# Antibody Fv mutants against an Alphaproteobacteria terminase

Target, terminase from Alphaproteobacteria: MTRLSEMPQATQAGILCNDPQFQKFAATKSGFRGGQFTAQAAAEYLRTTCKIKSRRDLNTDTDAQTNFNALQTEFDAWRGKIASQR

Starting Fv, numbered sequentially along each chain: VH: QVQLQESGPGLVKPSETLSLTCTVSGGSIIISGHPWGWIRQPPGKGLEWIGSIFGPSITAYNPSLKSRVTISVDTSKNQFSLKMNSMTAADTAVYYCARYDVRPLPGHYGATLSFLGYWGQGTLVTVSS VL: QSALTQPPSVSGAPGQRVAISCTGSSANLNPENRAHWYQQLPRTAPKLLIYGSSNRPSGVPDRFSGSQSGTSASLVITGLQPEDEADYFCQSFDSSLNADVFGTGTKVTVL

Computed backbone of the complex, before any changes:
Amino acid sequence: MTRLSEMPQATQAGILCNDPQFQKFAATKSGFRGGQFTAQAAAEYLRTTCKIKSRRDLNTDTDAQTNFNALQTEFDAWRGKIASQR
Amino acid sequence: QVQLQESGPGLVKPSETLSLTCTVSGGSIIISGHPWGWIRQPPGKGLEWIGSIFGPSITAYNPSLKSRVTISVDTSKNQFSLKMNSMTAADTAVYYCARYDVRPLPGHYGATLSFLGYWGQGTLVTVSS
Amino acid sequence: QSALTQPPSVSGAPGQRVAISCTGSSANLNPENRAHWYQQLPRTAPKLLIYGSSNRPSGVPDRFSGSQSGTSASLVITGLQPEDEADYFCQSFDSSLNADVFGTGTKVTVL
Repeated sequence: MTRLSEMPQATQAGILCNDPQFQKFAATKSGFRGGQFTAQAAAEYLRTTCKIKSRRDLNTDTDAQTNFNALQTEFDAWRGKIASQR
Repeated sequence: QVQLQESGPGLVKPSETLSLTCTVSGGSIIISGHPWGWIRQPPGKGLEWIGSIFGPSITAYNPSLKSRVTISVDTSKNQFSLKMNSMTAADTAVYYCARYDVRPLPGHYGATLSFLGYWGQGTLVTVSS
Repeated sequence: QSALTQPPSVSGAPGQRVAISCTGSSANLNPENRAHWYQQLPRTAPKLLIYGSSNRPSGVPDRFSGSQSGTSASLVITGLQPEDEADYFCQSFDSSLNADVFGTGTKVTVL
């Protein structure tokens, strides 16, 4: 099986945006409550955070790649904290 | 510092559509990563949340108003707007735009503090024939 | 009808203490849904006064304090000043309505 880290970052972002935990993370971090945070909304949060117009930019834009790596690290840390809180 | 200013008509006829714009200066609507909201206050009465927007298209609306409200962003002008259809006399109010500030909630990683830190000065909209 | 209930008015003489209650439900006042407070001086826009139940933003005098317990929140003004005469609103997120909600508002009168 191909590891997630071995895929192009645009593919990783697509998988992440369909993860219900990432959708909840995006809703929490944005401070935006009252709407349903779906995969589409998570993708918009990801694009805003990474400063890109399209996820495909993650395959070529070095600054976007740095922002995406930081986002993944923050999500992994958050996931660990939310699990221990409950 | 971030400043918000409402603009639009002060008078709207019954059944017509209200269109208000909030112009933001001192910060970017999209890049800053904040939610933005519309709130109204009928004369002599309390505050009512209308809706909010995050990024260019993620919206939430007051359930009692949702069927006739649209909030949108124009990134090129750094503005966000309120459109409210089918206005009646009950919709006469001062309309405010606002920005949410967001802070962590210690010990509660599944939630955050999100509150209206910056307000426009408000614009009175009267619905009258 | 209103998700957050406040007394319509409170009053006090200069230098006295007044308290404003904000009564809600488990859906809108709980450890994850915290009260925020806004001051509205006559003919002006609301201004953030307290956030996250008890945090005072920079520039808000320390005579303003807040607390939250159970399904209720409270704003306390000590050393009441004439310029504190205003309307005060609590606000939180209501998880059952999936909406921001404001309290009914309290007029503070300085005697």

All structures and binding effects described here are computed, and none is measured.

## Heavy-chain G33S/F54D/G110T

Heavy-chain F54, in CDR-H2, rests against target S30, F32 and Y45. G33 in CDR-H1 grazes target S30, and G110 in CDR-H3 grazes target K24, T28 and I82.

The computed result for G33S/F54D/G110T is far weaker binding, and the starting design remains the current lead. The mutant cannot be placed reliably on the target. Putting a charge in place of a ring beside aromatic residues is a plausible cause, although either glycine replacement may contribute.

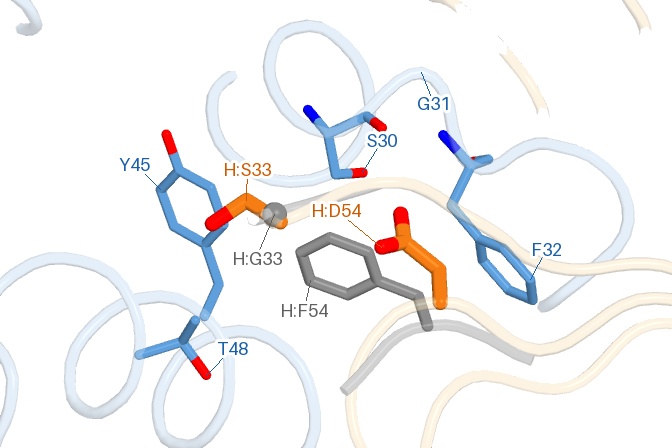
Heavy-chain F54D and G33S, laid onto the earlier pose near target S30, F32 and Y45, with old side chains gray, new ones orange and target residues blue. Dashes in these pictures mark polar contacts in a single prediction; the text follows the consensus of the predictions, so the two can differ.

## Heavy-chain Y109F

Heavy-chain Y109, in CDR-H3, lies against target K81 and forms a backbone hydrogen bond to target W78.

The complex bearing Y109F is likely about as tight as the current lead's, and the mutation is not kept. Phenylalanine preserves both interactions and also reaches target I82 and Q85. The tyrosine hydroxyl therefore seems dispensable here.

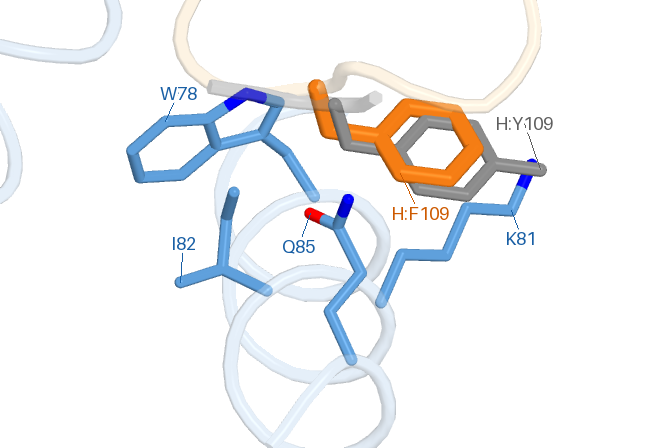
Heavy-chain Y109F with target W78, K81, I82 and Q85.

## Heavy-chain S52R

Heavy-chain S52, in CDR-H2, makes only marginal contact with target F32.

S52R is predicted to weaken the interaction and is dropped. Arginine lies against target F32, and heavy-chain A111 and light-chain E32 engage target R33. However, heavy-chain S114 loses its hydrogen bond and packing with target G31, and heavy-chain A60 leaves target G34. The long side chain probably displaces this target loop.

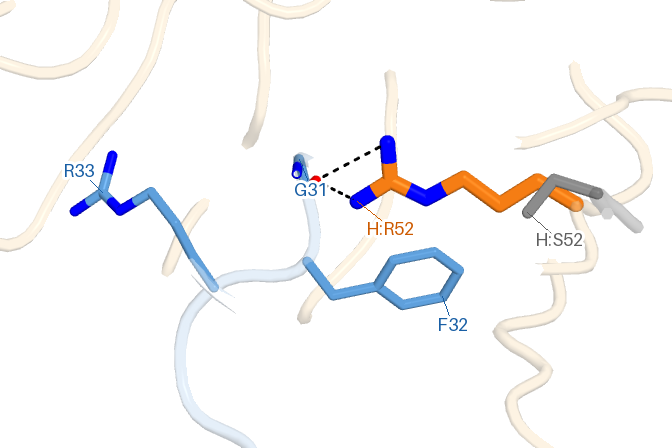
Heavy-chain S52R with target G31, F32 and R33.

## Heavy-chain G33F

Heavy-chain G33 has no side chain and only brushes target S30.

Versus the current lead, G33F binds worse in the prediction and is discarded. The ring meets target E44 and T48, and light-chain E32 gains a backbone hydrogen bond to target R33. Heavy-chain A60 and T112 lose their contacts with target G34 and T28, suggesting that the added bulk shifts the binder.

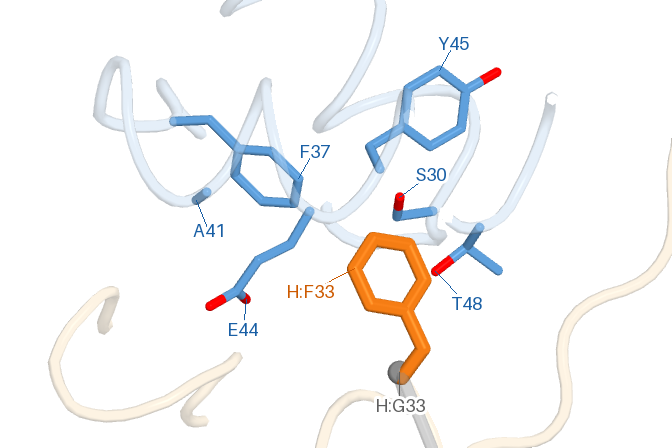
Heavy-chain G33F near target S30, E44 and T48, with the old binder laid onto the new pose.

## Heavy-chain F54V/Y109T and light-chain F93W

Heavy-chain F54 contacts target S30, F32 and Y45, while Y109 engages target W78 and K81. Light-chain F93, in CDR-L3, covers target R33 and G34.

Computation gives this mutant weaker binding, so the current lead stands. Of the target residues that F54 touched, valine retains only F32, and heavy-chain T109 lacks the bond to target W78. Light-chain W93 adds a hydrogen bond to the target R33 backbone, but light-chain N98 loses its bond to target G34. Heavy-chain P35 and A60 also lose packing. Reduced aromatic coverage may matter, though the mutations' effects cannot be separated.

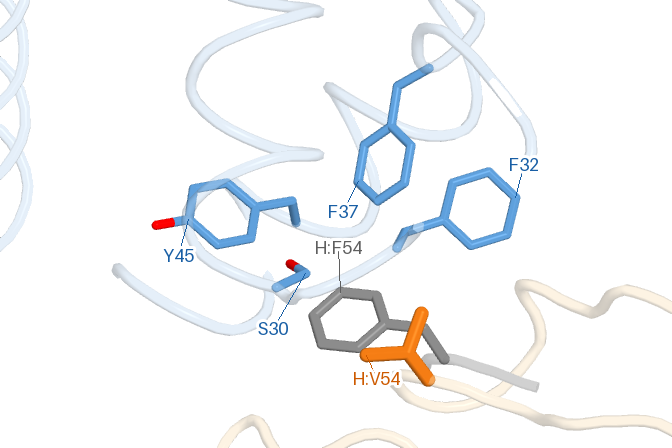
Heavy-chain F54V with target S30, F32, F37 and Y45.

## Heavy-chain P35A

Heavy-chain P35, in CDR-H1, sits against target F32.

The complex with P35A is likely looser than the current lead's, and proline stays. Alanine still touches target F32, so the contacts do not explain the result. Proline's rigid ring may help hold the binder loop in shape.

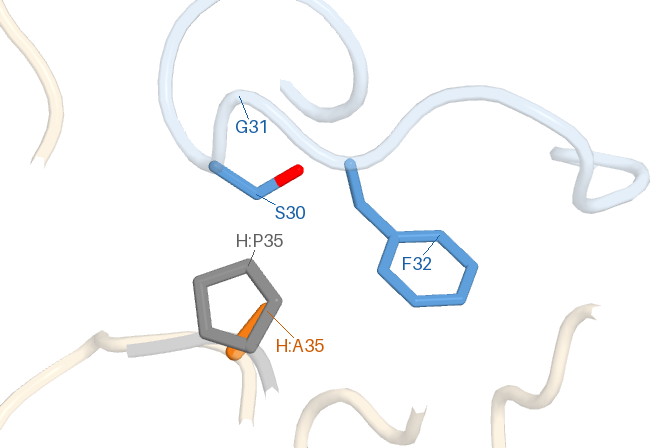
Heavy-chain P35A with target S30, G31 and F32.

## Heavy-chain S52W/H108Y and light-chain F93Q

Heavy-chain S52 skims target F32, and H108 in CDR-H3 has no persistent target contact. Light-chain F93 lies over target R33 and G34.

Together these mutations are predicted to weaken the interaction greatly, and none is retained. No dependable bound structure emerges. Crowding by heavy-chain W52 would agree with the arginine result at that position, but the loss of the light-chain ring or the H108Y change could also be responsible.

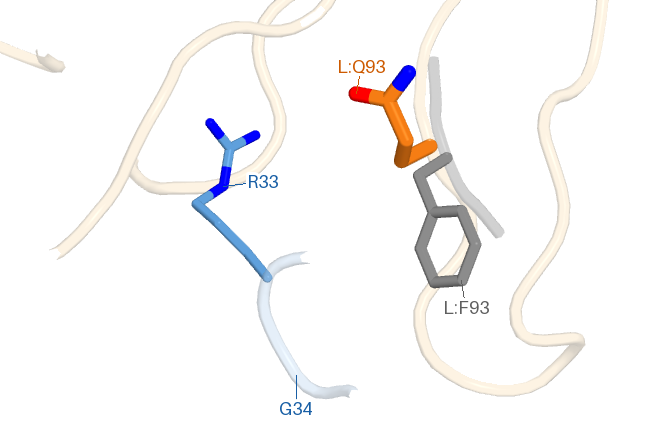
Light-chain F93Q with target R33 and G34.

## Heavy-chain I30L

Heavy-chain I30, in CDR-H1, makes glancing contact with target T48.

I30L is expected to bind about as well as the current lead, which is unchanged. Leucine touches target T48 just as lightly, so this peripheral site appears indifferent to the choice between the two isomers.

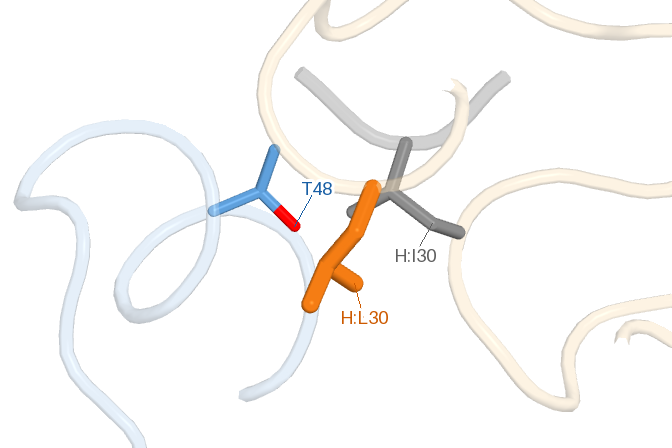
Heavy-chain I30L with target T48.

## Heavy-chain G55L/S57A/G110R

In CDR-H2, heavy-chain G55 brushes target E44 and S57 hydrogen-bonds to it. Heavy-chain G110 lies at the edge of target K24, T28 and I82.

Weaker binding is computed for G55L/S57A/G110R, and it is set aside. Neither L55 nor A57 maintains a target contact. R110 hydrogen-bonds to the target W78 backbone, but heavy-chain A60, Y109 and T112 lose packing against target G34, K81 and T28, respectively. Both the missing serine hydroxyl and bulk at the former glycines are possible causes.

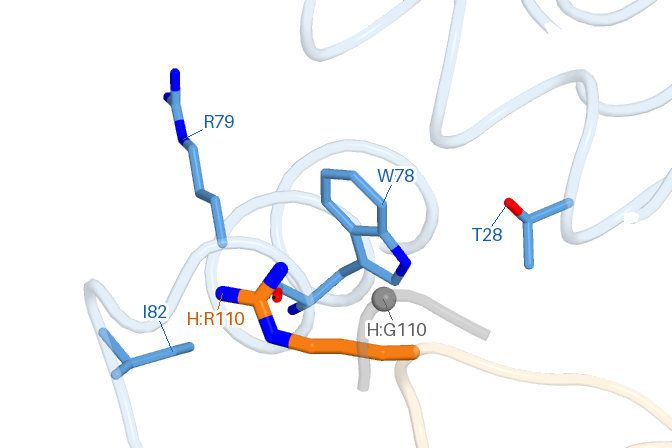
Heavy-chain G110R with target T28, W78, R79 and I82.

## Heavy-chain G110N/S114D and light-chain N33S

Heavy-chain G110 lightly touches target K24, T28 and I82. Heavy-chain S114, also in CDR-H3, contacts target G31 and hydrogen-bonds to its backbone. Light-chain N33, in CDR-L1, hydrogen-bonds to target R33.

This mutant likely forms a looser complex than the current lead and is not adopted. Heavy-chain D114 forms a salt bridge with target R33, heavy-chain I31 reaches target K51, and heavy-chain T112 bonds to the target T28 backbone. N110 remains marginal, and the original hydrogen bonds from heavy-chain 114 and light-chain 33 disappear. The salt bridge may not repay those losses and the cost of stripping water from a carboxylate.

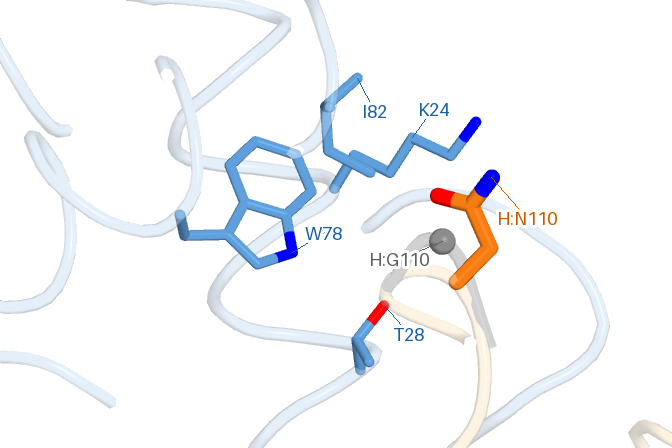
Heavy-chain G110N with target K24, T28, W78 and I82.

## Heavy-chain P56T/Y109P/T112V

Heavy-chain P56, in CDR-H2, leans on target E44. In CDR-H3, Y109 engages target W78 and K81, and T112 contacts target T28.

P56T/Y109P/T112V leaves the predicted interaction essentially unchanged and is not carried forward. T56 hydrogen-bonds to target E44 through both side chain and backbone. P109 keeps the tyrosine's contacts and adds target I82 and Q85, while V112 still meets target T28. The mutations may each be neutral, or their effects may cancel.

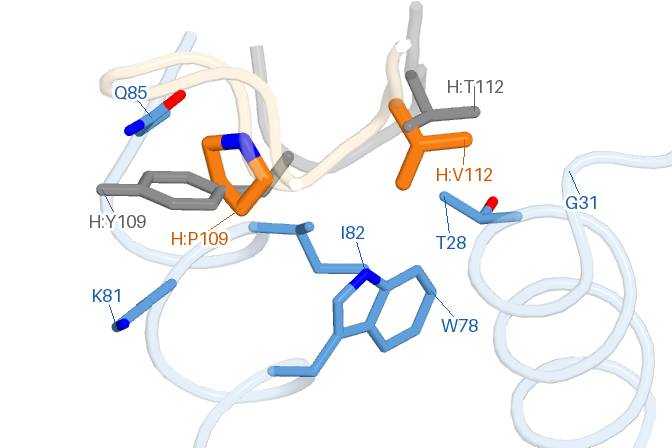
Heavy-chain Y109P and T112V with target T28, W78, K81, I82 and Q85.

## Heavy-chain P56T

Heavy-chain P56 touches the helical target residue E44 but cannot donate a hydrogen bond to it.

Versus the current lead, P56T alone is predicted to bind better, and it becomes the new lead. Threonine hydrogen-bonds to target E44, heavy-chain S57 now bonds to target Q40, and heavy-chain Y109 reaches target Q85. A donor probably suits the glutamate better than a nonpolar ring does. The result also suggests that Y109P, T112V or both offset this gain in the preceding mutant.

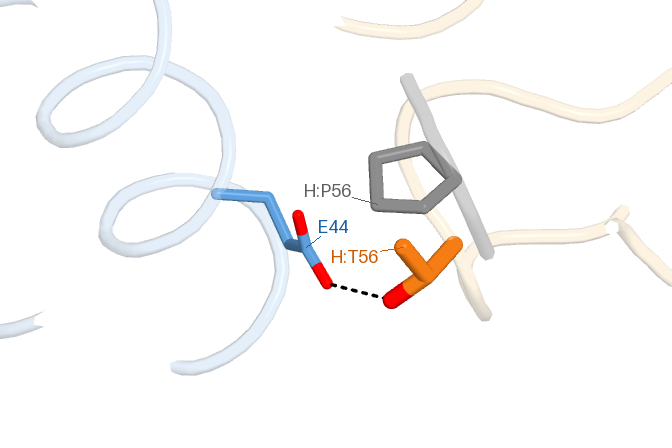
Heavy-chain P56T with target E44.

## Heavy-chain S114V

Heavy-chain S114 sits against target G31 and hydrogen-bonds to its backbone.

The calculation gives S114V tighter binding, and it joins P56T in the current lead. Valine contacts both target G31 and R33. Heavy-chain P35 extends to target S30 and G31, and heavy-chain T112 bonds to the target T28 backbone. The closer nonpolar fit seems to outweigh the loss of the serine's hydrogen bond, the light-chain N33 bond to target R33, and the heavy-chain V102 contact with target S30.

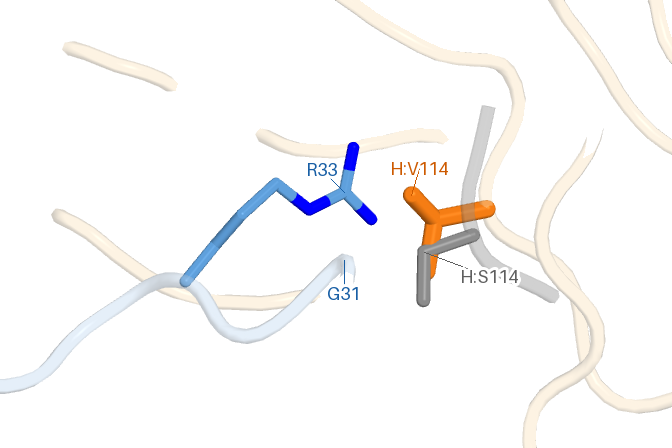
Heavy-chain S114V with target G31 and R33.

## Heavy-chain S57T/I58A and light-chain D100E

In the current lead, heavy-chain S57 hydrogen-bonds to target Q40, and I58 contacts target F32, Q40 and A41. Light-chain D100, in CDR-L3, forms a salt bridge with target R33.

The complex bearing these mutations is likely tighter, and all are carried forward. Heavy-chain T57 hydrogen-bonds to target T38 and rests on target Q40, A58 meets target F32 and F37, and light-chain E100 preserves the salt bridge. Heavy-chain T56, Y109 and V114 gain hydrogen bonds to target Q40, K81 and R33, respectively, while heavy-chain G107 and Y109 release target Q85. The smaller alanine may let CDR-H2 settle closer, but no mutant isolates its contribution.

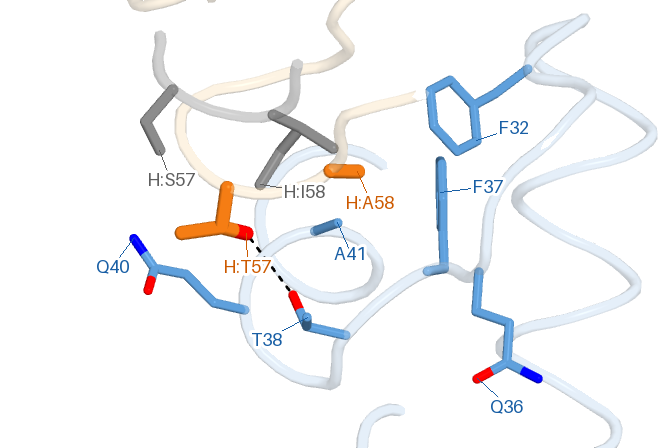
Heavy-chain I58A and S57T with target F32, F37, T38, Q40 and A41.

## Heavy-chain V102Q/V114Q and light-chain F93N

Heavy-chain V102, in CDR-H3, contacts target S30 and G31. V114 lies against target G31 and R33, with a backbone hydrogen bond to the latter. Light-chain F93 covers target R33 and G34.

This combination is predicted to weaken the interaction sharply, so the current lead is retained. Heavy-chain Q114 bonds to the backbone of target G31 and F32, and light-chain N33 regains its bond to target R33. However, heavy-chain Q102 only skims the target, and light-chain N93 loses target G34. The light-chain E100 salt bridge, the light-chain N98 hydrogen bond and heavy-chain T112 packing also disappear. Polar amides collectively seem to be poor substitutes for nonpolar groups around this loop.

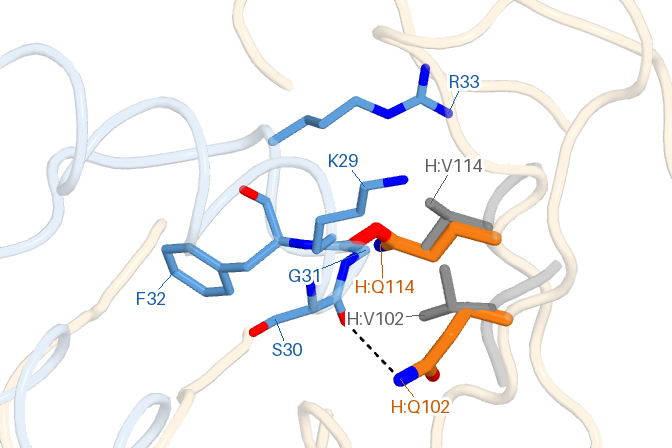
Heavy-chain V114Q and V102Q with target K29, S30, G31, F32 and R33.

## Final design and target preferences

The best design carries heavy-chain P56T/S57T/I58A/S114V and light-chain D100E. It is predicted to bind far better than the starting Fv, with a confidently modelled interface.

Final sequence: VH: QVQLQESGPGLVKPSETLSLTCTVSGGSIIISGHPWGWIRQPPGKGLEWIGSIFGTTATAYNPSLKSRVTISVDTSKNQFSLKMNSMTAADTAVYYCARYDVRPLPGHYGATLVFLGYWGQGTLVTVSS VL: QSALTQPPSVSGAPGQRVAISCTGSSANLNPENRAHWYQQLPRTAPKLLIYGSSNRPSGVPDRFSGSQSGTSASLVITGLQPEDEADYFCQSFDSSLNAEVFGTGTKVTVL

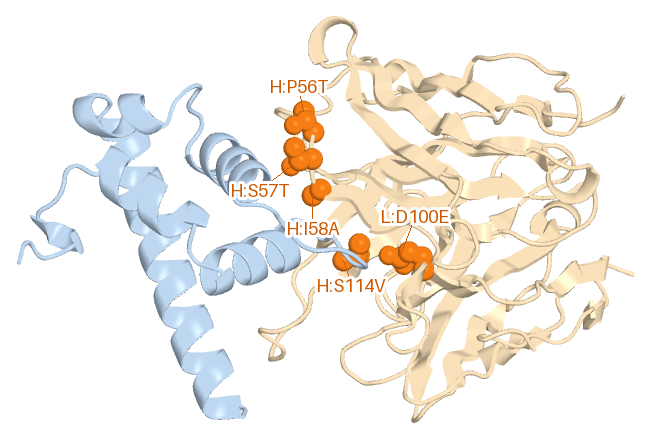
The final complex, with the target pale blue, the binder pale orange and side chains that differ from the start shown as orange spheres.

The interface centers on the target loop from G31 to T38 and its flanking helices. Around target S30 to G34, the predictions favor close nonpolar packing: rings at heavy-chain P35 and F54, and compact side chains at heavy-chain A58, A60, V102 and V114. Light-chain F93 covers target R33 and G34, with an acidic residue at light-chain 100 pairing with R33 and light-chain N98 bonding to the G34 backbone.

Target T38, Q40 and E44 suit short hydrogen-bond donors, supplied by threonines at heavy-chain 56 and 57. Heavy-chain T112 holds target T28, and heavy-chain 109, where tyrosine and phenylalanine perform alike, holds target W78 and K81.

The predictions argue against bulk at heavy-chain 33 and 52 and against alanine at heavy-chain 35. Replacing heavy-chain F54, heavy-chain G110 or light-chain F93 also looks unfavorable, though that evidence comes only from combined mutations. New contacts appear to be of little value when they disturb the fit around the central target loop.